SurE is a bacterial 5'-nucleotidase, an enzyme that removes phosphate from nucleotides. The site considered here is made mostly of loops, with a few helix and strand residues, and the binder is a nanobody.

Target sequence: MNILISNDDGIYAAGVRALAEALSDTEHRITVVCPDRERSATGHALTLQEPLRVDQIEGVYPSNIEAWACSGTPSDTVKLALDALLSDRPDLVLSGINRGANLGTDVLYSGTVSAAMEGVLEGVPSIAFSLTSFAHLDFSAAANFAKKMVNMIATYPLEEAILLNVNIPAIPESDICGAVVTRLGIRRYKDLFEKRIDPRGKTYYWLSGVVVEEEAEADTDIQAIRDNYVTITPLKYDLTLATAIPFMNTWTEKLTTLTGS

Starting nanobody: QVQLQESGGGLVQPGGSLRLSCAASGLINVDAEYSWYRQAPGKERELVATTIGFGSTNQYADSVKGRFTISRDNAKNTVSLQMNSLKPEDTAVYYCNLKYQVFARGLDYWGQGTQVTVSS

In silico complex, binder last:
């Protein structure tokens, strides 16, 4: 397969280097295109007010892997790769392996997930990989799991372009209980803003927050990670709540009816 | 803001023991990850030990495995590093570090450090 690898931690990050290294000894053709620096919490942002620049990177990745650094967001990077840099359309887009989890509702803020979703928007199946620790620096077990998933997709191709959001617990491989398919949980935060007053008496705020400790439903990614499973959550870009459309149609009848009285 | 305060450093003979402690104050995420780093003179700061999953998973640098033990007390928001069989090579400033995520963004907090000196 032709595989595009990106991330939001940047071209030099340990996670993406581990992923590329793990895949370098396969029959797959690997191209790495990443932001030139860490771009966490950008969501699905695009750069519209300045040009994007790319530089080829040498001496960091195995010699059989082409690598590029991009001046934009994770979404910019994947969009530019698919439209302008790659000579052949990839069969698969990978984003990661991210340093830190992308679970539940936090997916909405994730550059890692957004980079993978950009592949889906272009009709390419995509996987976002995250290691669930920000402190843990060894990506070798997560990279091995990611390689297994890539080989599974090569053997059992997906019928349509979907995003697989994969979170891998940062525990010894022997302690991982297995892999499960999940839905997104909800990560709730409290004490979101810390109000401050500067030396001139003006109010300003820091976005902070603490995760609300609560038991989650067993079929969610949040609970499955706590139970030491690798989580696989299939995602799509279509945010339509289809089950509400019939009810909302009762509104449009009333909204389009002119009162004759 | 989160603030970290280390204690327990000092001078000790080779083969001796010390216990470092780090007290965290402020708004602390329940899934926060605590680490100890160290920096010897003229060297880069290096990871020594990390505790993840409310203390259920501990990882160590190869140079300290079997000699150092990290532990945390979630009720007191403290993390400790028990250092046994100390060697001159363990001489460094030891830093407490706390990491957690808010809205898929990593946040990173450091203490000011405590000196450990292993010398005869």
């Amino acid at each position: 397969m032709n595989i595009l690898i990106s991330n939001d931690d940047g071209i030099y990050a340990a996670g993406v280097r581990a992923l590329a290294e793990a895949l370098s000894d396969t029959e797959h053709r690997i191209t790495v295109v990443c932001p030139d620096r860490e771009r966490s919490a950008t969501g699905h942002a695009l750069t519209l007010q300045e040009p994007l620049r790319v530089d080829q990177i040498e001496g960091v990745y195995p010699s059989n892997i082409e690598a590029w650094a991009c001046s934009g967001t994770p979404s910019d990077t994947v969009k530019l790769a698919l439209d302008a840099l790659l000579s052949d359309r990839p069969d698969l887009v990978l984003s990661g392996i991210n340093r830190g989890a992308n679970l539940g509702t936090d997916v909405l803020y994730s550059g890692t997930v957004s980079a993978a979703m950009e592949g889906v928007l272009e009709g390419v199946p995509s996987i976002a990989f995250s290691l669930t620790s920000f402190a843990h620096l060894d990506f070798s077990a997560a990279a091995n799991f990611a390689k297994k998933m890539v080989n599974m997709i090569a053997t059992y191709p997906l019928e349509e372009a979907i995003l697989l959001n994969v979170n891998i617990p940062a525990i010894p491989e022997s302690d991982i209980c297995g892999a499960v398919v999940t839905r997104l949980g909800i990560r709730r935060y409290k004490d979101l803003f810390e109000k401050r007053i500067d030396p001139r008496g003006k109010t300003y705020y820091w976005l902070s927050g603490v995760v609300v400790e609560e038991e989650a439903e067993a079929d969610t990614d949040i609970q499955a990670i706590r139970d030491n499973y690798v989580t696989i959550t299939p995602l799509k870009y279509d945010l339509t709540l289809a089950t509400a459309i019939p009810f909302m149609n009762t509104w449009t009848e009333k909204l389009t009816t002119l009162t004759g009285s | 803001q989160v603030q970290l305060q280390e204690s327990g450093g000092g001078l000790v003979q080779p083969g001796g023991s010390l216990r470092l402690s780090c007290a965290a104050s402020g708004l602390i995420n329940v899934d926060a990850e605590y680490s100890w780093y160290r920096q010897a003179p003229g060297k880069e700061r290096e990871l020594v030990a990390t505790t993840i999953g409310f203390g259920s998973t501990n990882q160590y640098a190869d140079s300290v495995k079997g000699r150092f033990t990290i532990s945390r007390d979630n009720a007191k928001n403290t993390v400790s590093l028990q250092m046994n069989s100390l060697k001159p090579e363990d001489t460094a400033v030891y830093y407490c570090n706390l990491k957690y995520q808010v809205f898929a963004r990593g946040l990173d907090y450091w203490g000011q450090g405590t000196q450990v000196t292993v010398s005869s």

All structures and shifts in binding are computed, and none has been checked by experiment. Numbering runs sequentially along each chain, without an antibody scheme. Each mutant is built on the current lead, initially the starting nanobody.

What does G55→T/G106→R do?

Result: The mutant is predicted to bind more tightly and becomes the current lead. Neither glycine offered much contact. In CDR2, T55 now rests on target I171. In CDR3, R106 forms salt bridges with target D9 and E38, packs against F134 and hydrogen-bonds to the backbone of target R99, despite their like charges. Either substitution could be responsible.

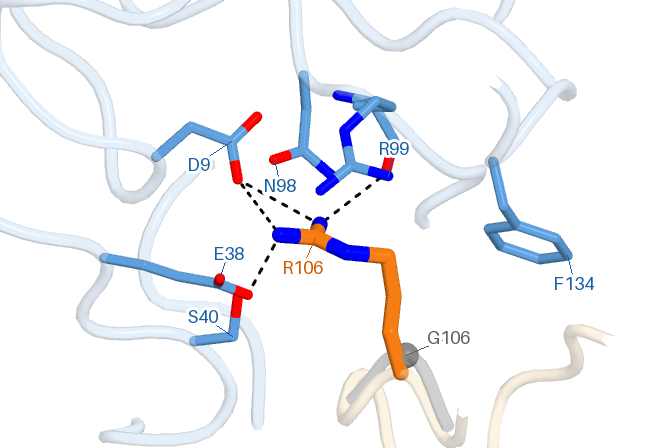
G106→R near target D9, E38, R99 and F134, with the old side chain gray, the new one orange and target residues blue. The close-ups each come from a single predicted structure, whose polar contacts are dashed; the text follows the consensus of the predictions, so the two can differ.

How does F103→R fare in CDR3?

Result: Predicted binding is about the same, so the current lead stays. Arginine keeps the contacts with target Y109 and Y189 but trades packing on L192 and L207 for a hydrogen bond to Y109 and a salt bridge with D191. Polar gains may offset hydrophobic losses.

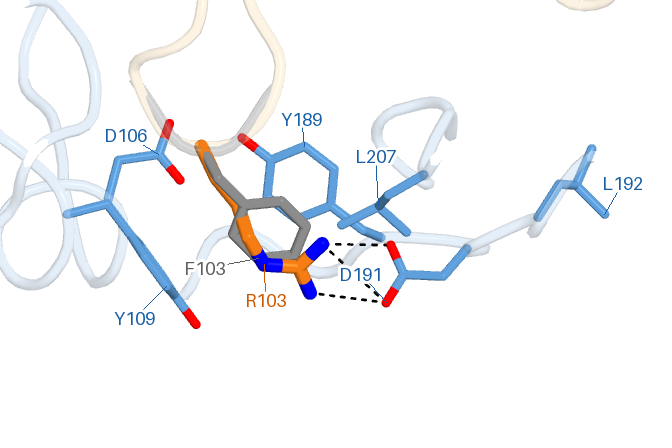
F103→R among target Y109, Y189, D191, L192 and L207.

What about E33→S/K99→R/R105→A?

Result: This combination is expected to reduce affinity sharply and is dropped. In CDR1, E33 hydrogen-bonds to target S133 and the backbone of F134 and A135, whereas the shorter serine hardly reaches S133. The binder's new R99 still meets target F134, while A105 loses most contact with target A41. The missing hydrogen bonds are a plausible cause, though not isolated here.

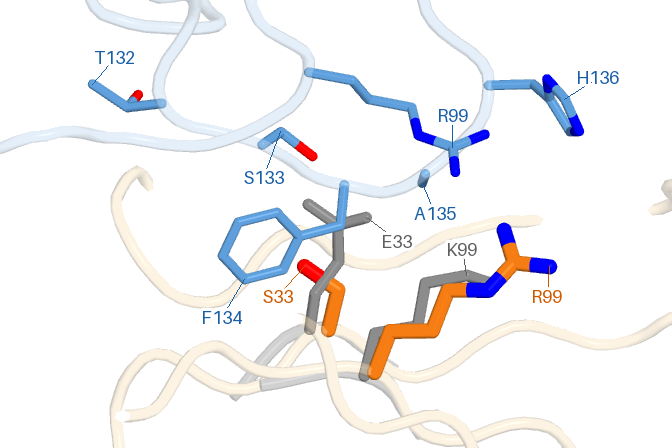
E33→S/K99→R beside the target loop from T132 to H136.

Does I28→F in CDR1 make a difference?

Result: The mutant is level by the score and is not kept. Isoleucine only grazes target V210, and phenylalanine only grazes V210 and E213. A new salt bridge between binder D31 and target R226 brings no evident benefit.

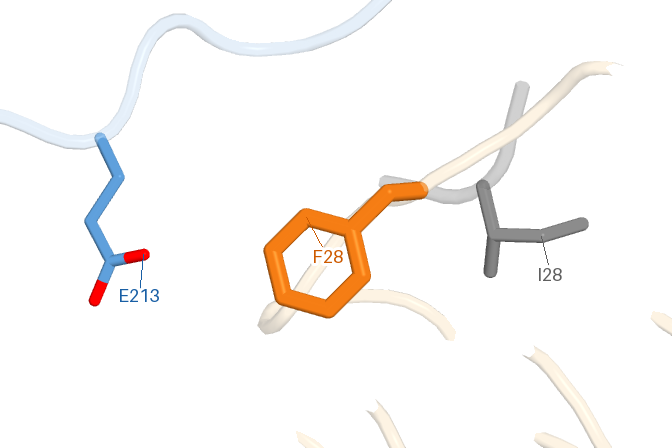
I28→F near target E213.

What happens with E33→L?

Result: Binding is predicted to be far weaker, and E33 stays. Leucine cannot be placed reliably in the model, so its contacts are unknown. Its side chain cannot accept hydrogen bonds, however, which suggests that glutamate's bonds to the target's S133–A135 loop matter.

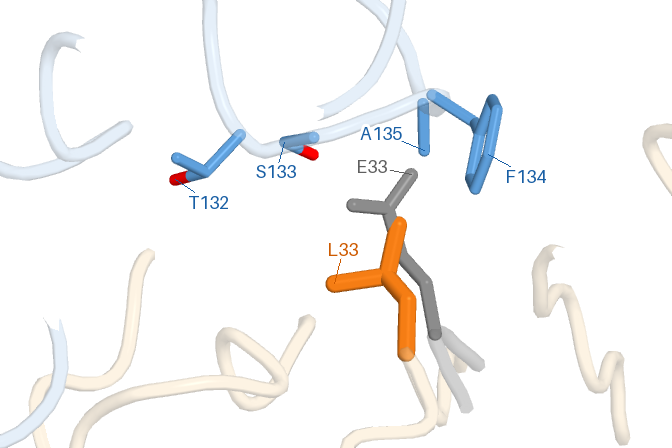
E33→L beside target S133, F134 and A135.

How does I28→R compare with the current lead?

Result: It is inferior by the score and is set aside. Arginine skims target V210 and V211, much as isoleucine skims V210, so the contacts do not explain the decline.

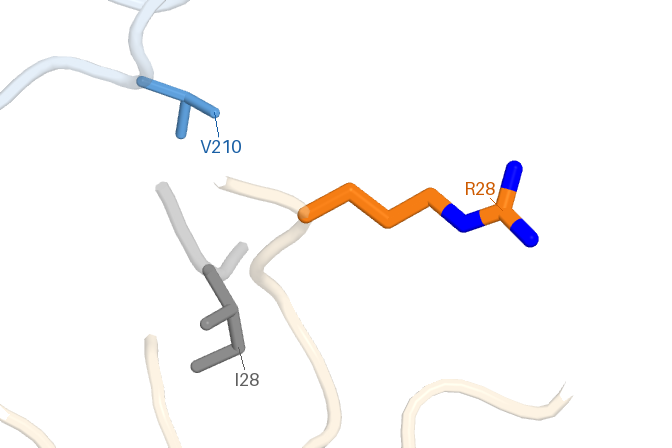
I28→R near target V210.

What comes of I28→F/F103→Q?

Result: Expected affinity is essentially unchanged, and neither substitution is kept. F28 remains peripheral. Q103 retains the contacts with target Y109 and Y189, adds a hydrogen bond to Y109 and gives up L192 and L207. Phenylalanine, arginine and glutamine all bond to Y189 through their backbone, which may explain this position's tolerance.

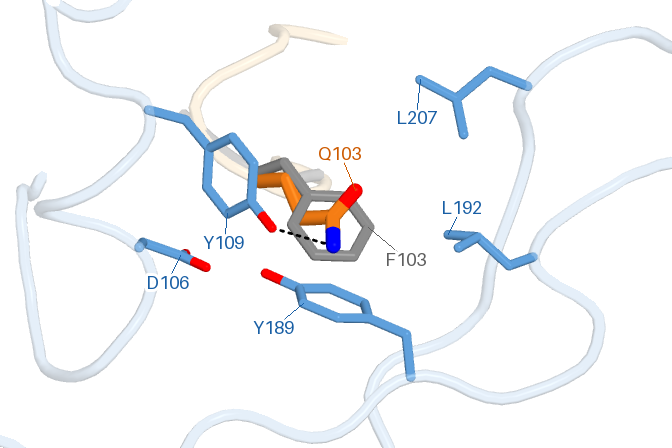
F103→Q among target Y109, Y189, L192 and L207.

What is the effect of T57→Y in CDR2?

Result: The substitution is expected to enhance affinity and joins the current lead. Threonine packs only on target I171. Tyrosine also reaches P172 and D175 and hydrogen-bonds to the latter. A ring tipped with a hydroxyl seems well suited to a nonpolar patch bordered by an acid.

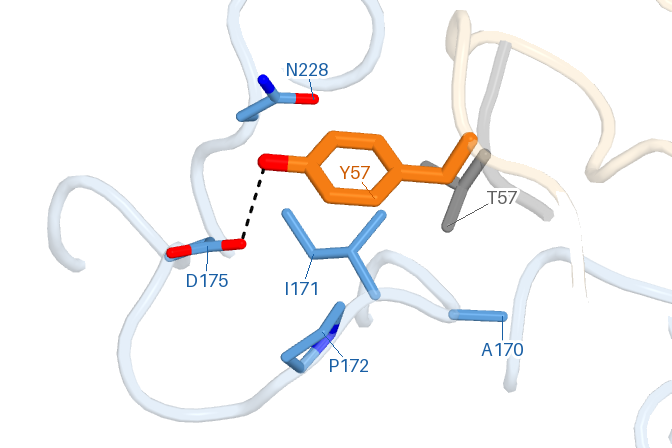
T57→Y beside target I171, P172 and D175.

Does D31→N in CDR1 matter?

Result: The mutant is predicted to bind more weakly, so D31 remains. Aspartate forms a salt bridge with target R187, while asparagine merely brushes R187 and E213. Because the two side chains are similar in size, the lost charge is the likely cause.

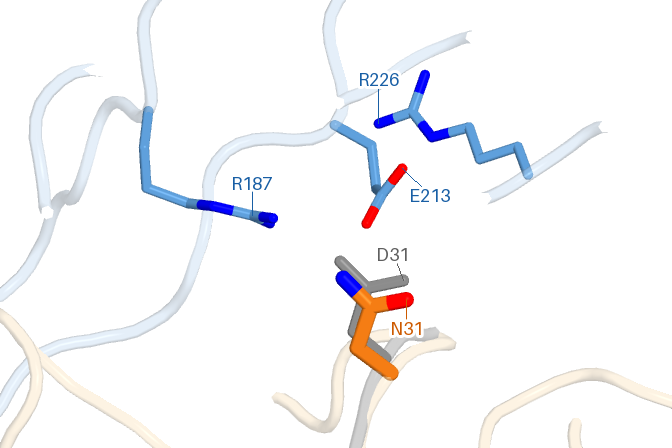
D31→N near target R187, E213 and R226.

How does F54→V/T55→I/Y100→D turn out?

Result: These substitutions are expected to hurt and are discarded. In CDR2, F54 spans target A101, L103, T132 and I225, but valine reaches only I225. I55 adds packing on target P169 and A170, while position 100 in CDR3 has little contact either way. Binder Y57 also loses target D175. The losses at 54 and 57 may outweigh the added packing.

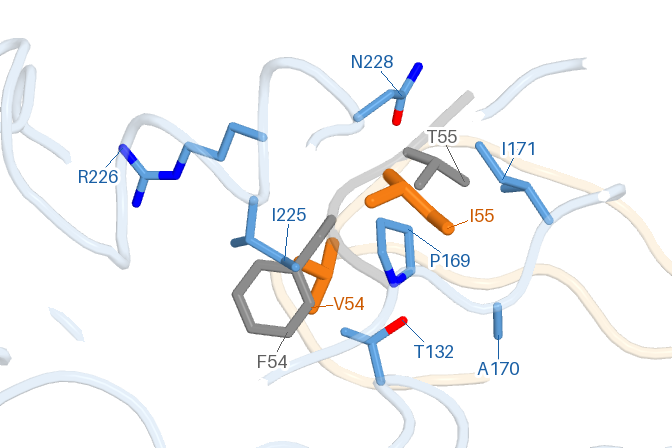
F54→V/T55→I among target T132, P169, A170, I171 and I225.

What does I52→N/K99→D/F103→R bring?

Result: Superior by the score, this mutant becomes the current lead. In CDR2, N52 exchanges packing on target S133 and A170 for a hydrogen bond to the T132 backbone. D99 still meets target F134, and R103 keeps target Y109 and Y189 but not L192. Binder R106 loses its salt bridges and its hydrogen bond. Since F103→R alone was neutral earlier, the gain may come from the other two substitutions or from the combination.

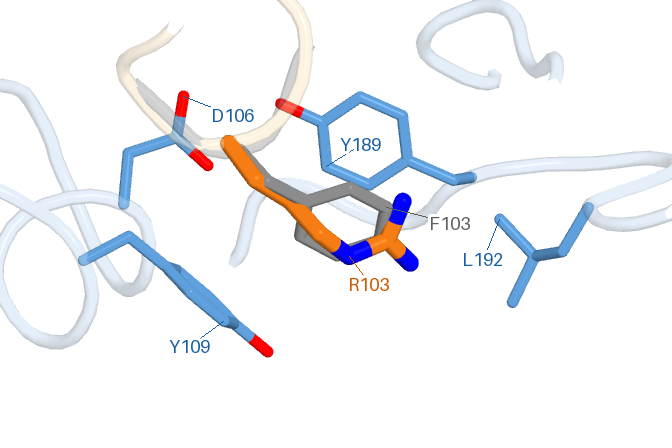
F103→R beside target Y109, Y189 and L192.

Where does E33→H/D99→G leave the design?

Result: A large drop in affinity is predicted, and the current lead stands. Histidine bonds to the target's T132 backbone but loses glutamate's bonds to S133, F134 and A135. G99 nearly loses touch with target F134. Binder R106 regains its polar contacts without rescuing the mutant. The pattern again points to E33, although the glycine may contribute.

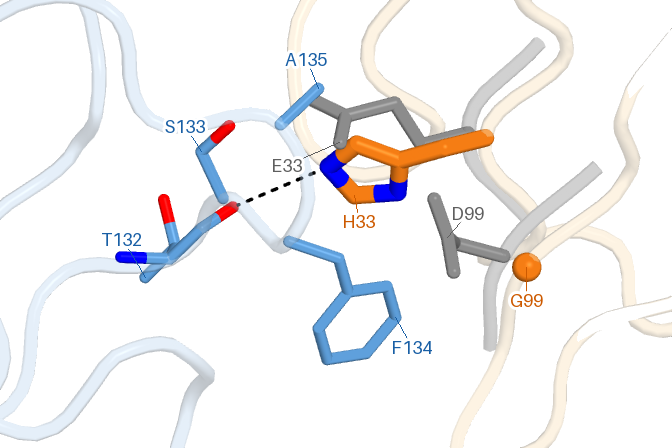
E33→H/D99→G beside target T132, S133, F134 and A135.

How does V102→Y/R105→P play out in CDR3?

Result: The pair is expected to reduce affinity and is not adopted. Valine rests on target Y189, while tyrosine adds L207, S208, G209 and a hydrogen bond to D191. Proline packs on target A41, which arginine only grazed, and binder A104 loses target S110. The mostly richer contacts do not explain the outcome, though proline might constrain the loop unfavorably.

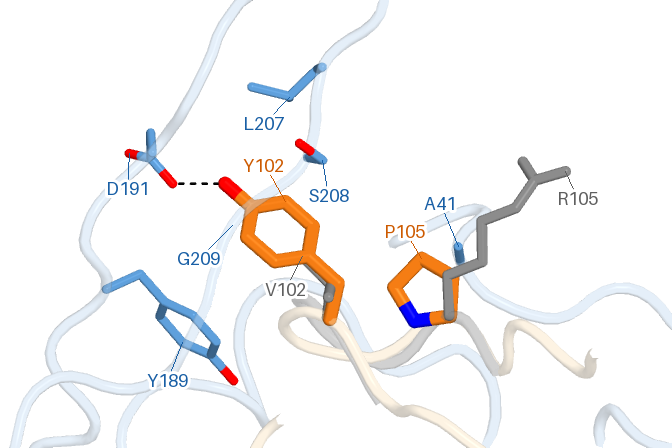
V102→Y/R105→P among target A41, Y189, D191 and L207–G209.

What follows from D31→T/F54→P/T55→I?

Result: The mutant is far inferior by the score and is dropped. T31 loses the salt bridge to target R187, P54 gives up target A101, L103 and I225, and I55 makes only glancing contacts. Losing a charge pair and hydrophobic packing together probably accounts for the steep decline.

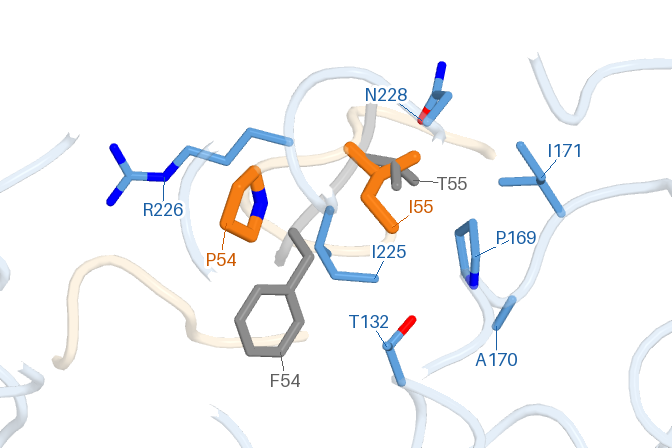
F54→P/T55→I near target I171, I225, R226 and N228.

What does V30→P/Y34→W/F54→L change?

Result: Tighter binding is predicted, and all three substitutions are kept. In CDR1, P30 leaves target E213 and just brushes V211, while position 34 has no stable target contact before or after. L54 keeps target L103 and I225 and swaps A101 for T132. Binder T55 gains target P169, and binder Q59 bonds to the target's A170 backbone. Better loop shape or fit may be involved, but no single substitution can be credited.

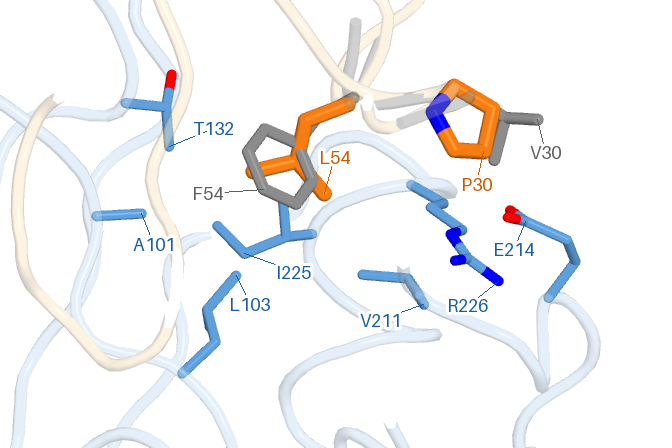
V30→P/F54→L with target L103, T132, V211 and I225.

This last mutant is the best design overall, far superior to the start by the score, with a confidently modelled interface. It carries V30→P/Y34→W/I52→N/F54→L/G55→T/T57→Y/K99→D/F103→R/G106→R.

Final sequence: QVQLQESGGGLVQPGGSLRLSCAASGLINPDAEWSWYRQAPGKERELVATTNGLTSYNQYADSVKGRFTISRDNAKNTVSLQMNSLKPEDTAVYYCNLDYQVRARRLDYWGQGTQVTVSS

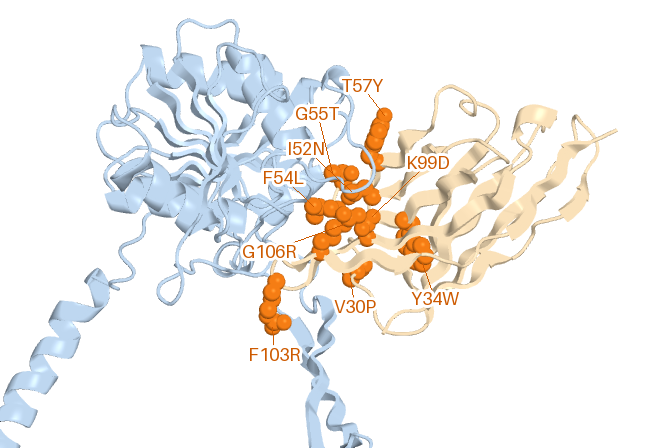
The final complex, with the target pale blue, the binder pale orange and side chains that differ from the start as orange spheres.

So what does SurE want from a binder? The predictions favor two acids in CDR1: E33 to hydrogen-bond with the target's S133–A135 loop, and D31 to pair with target R187. In CDR2 they favor tyrosine at 57, against target I171 and P172, and a sizeable hydrophobic residue at 54, such as leucine or phenylalanine, against target L103 and I225. Binder position 103 accepts phenylalanine, arginine or glutamine against target Y109 and Y189. Binder P30, W34, N52, T55, D99 and R106 are supported only as parts of combinations.

The predictions argue against replacing E33, neutralizing D31 or putting arginine at 28. Less directly, they disfavor small residues at 54 and the pairing of Y102 with P105, whose extra contacts come with weaker predicted binding.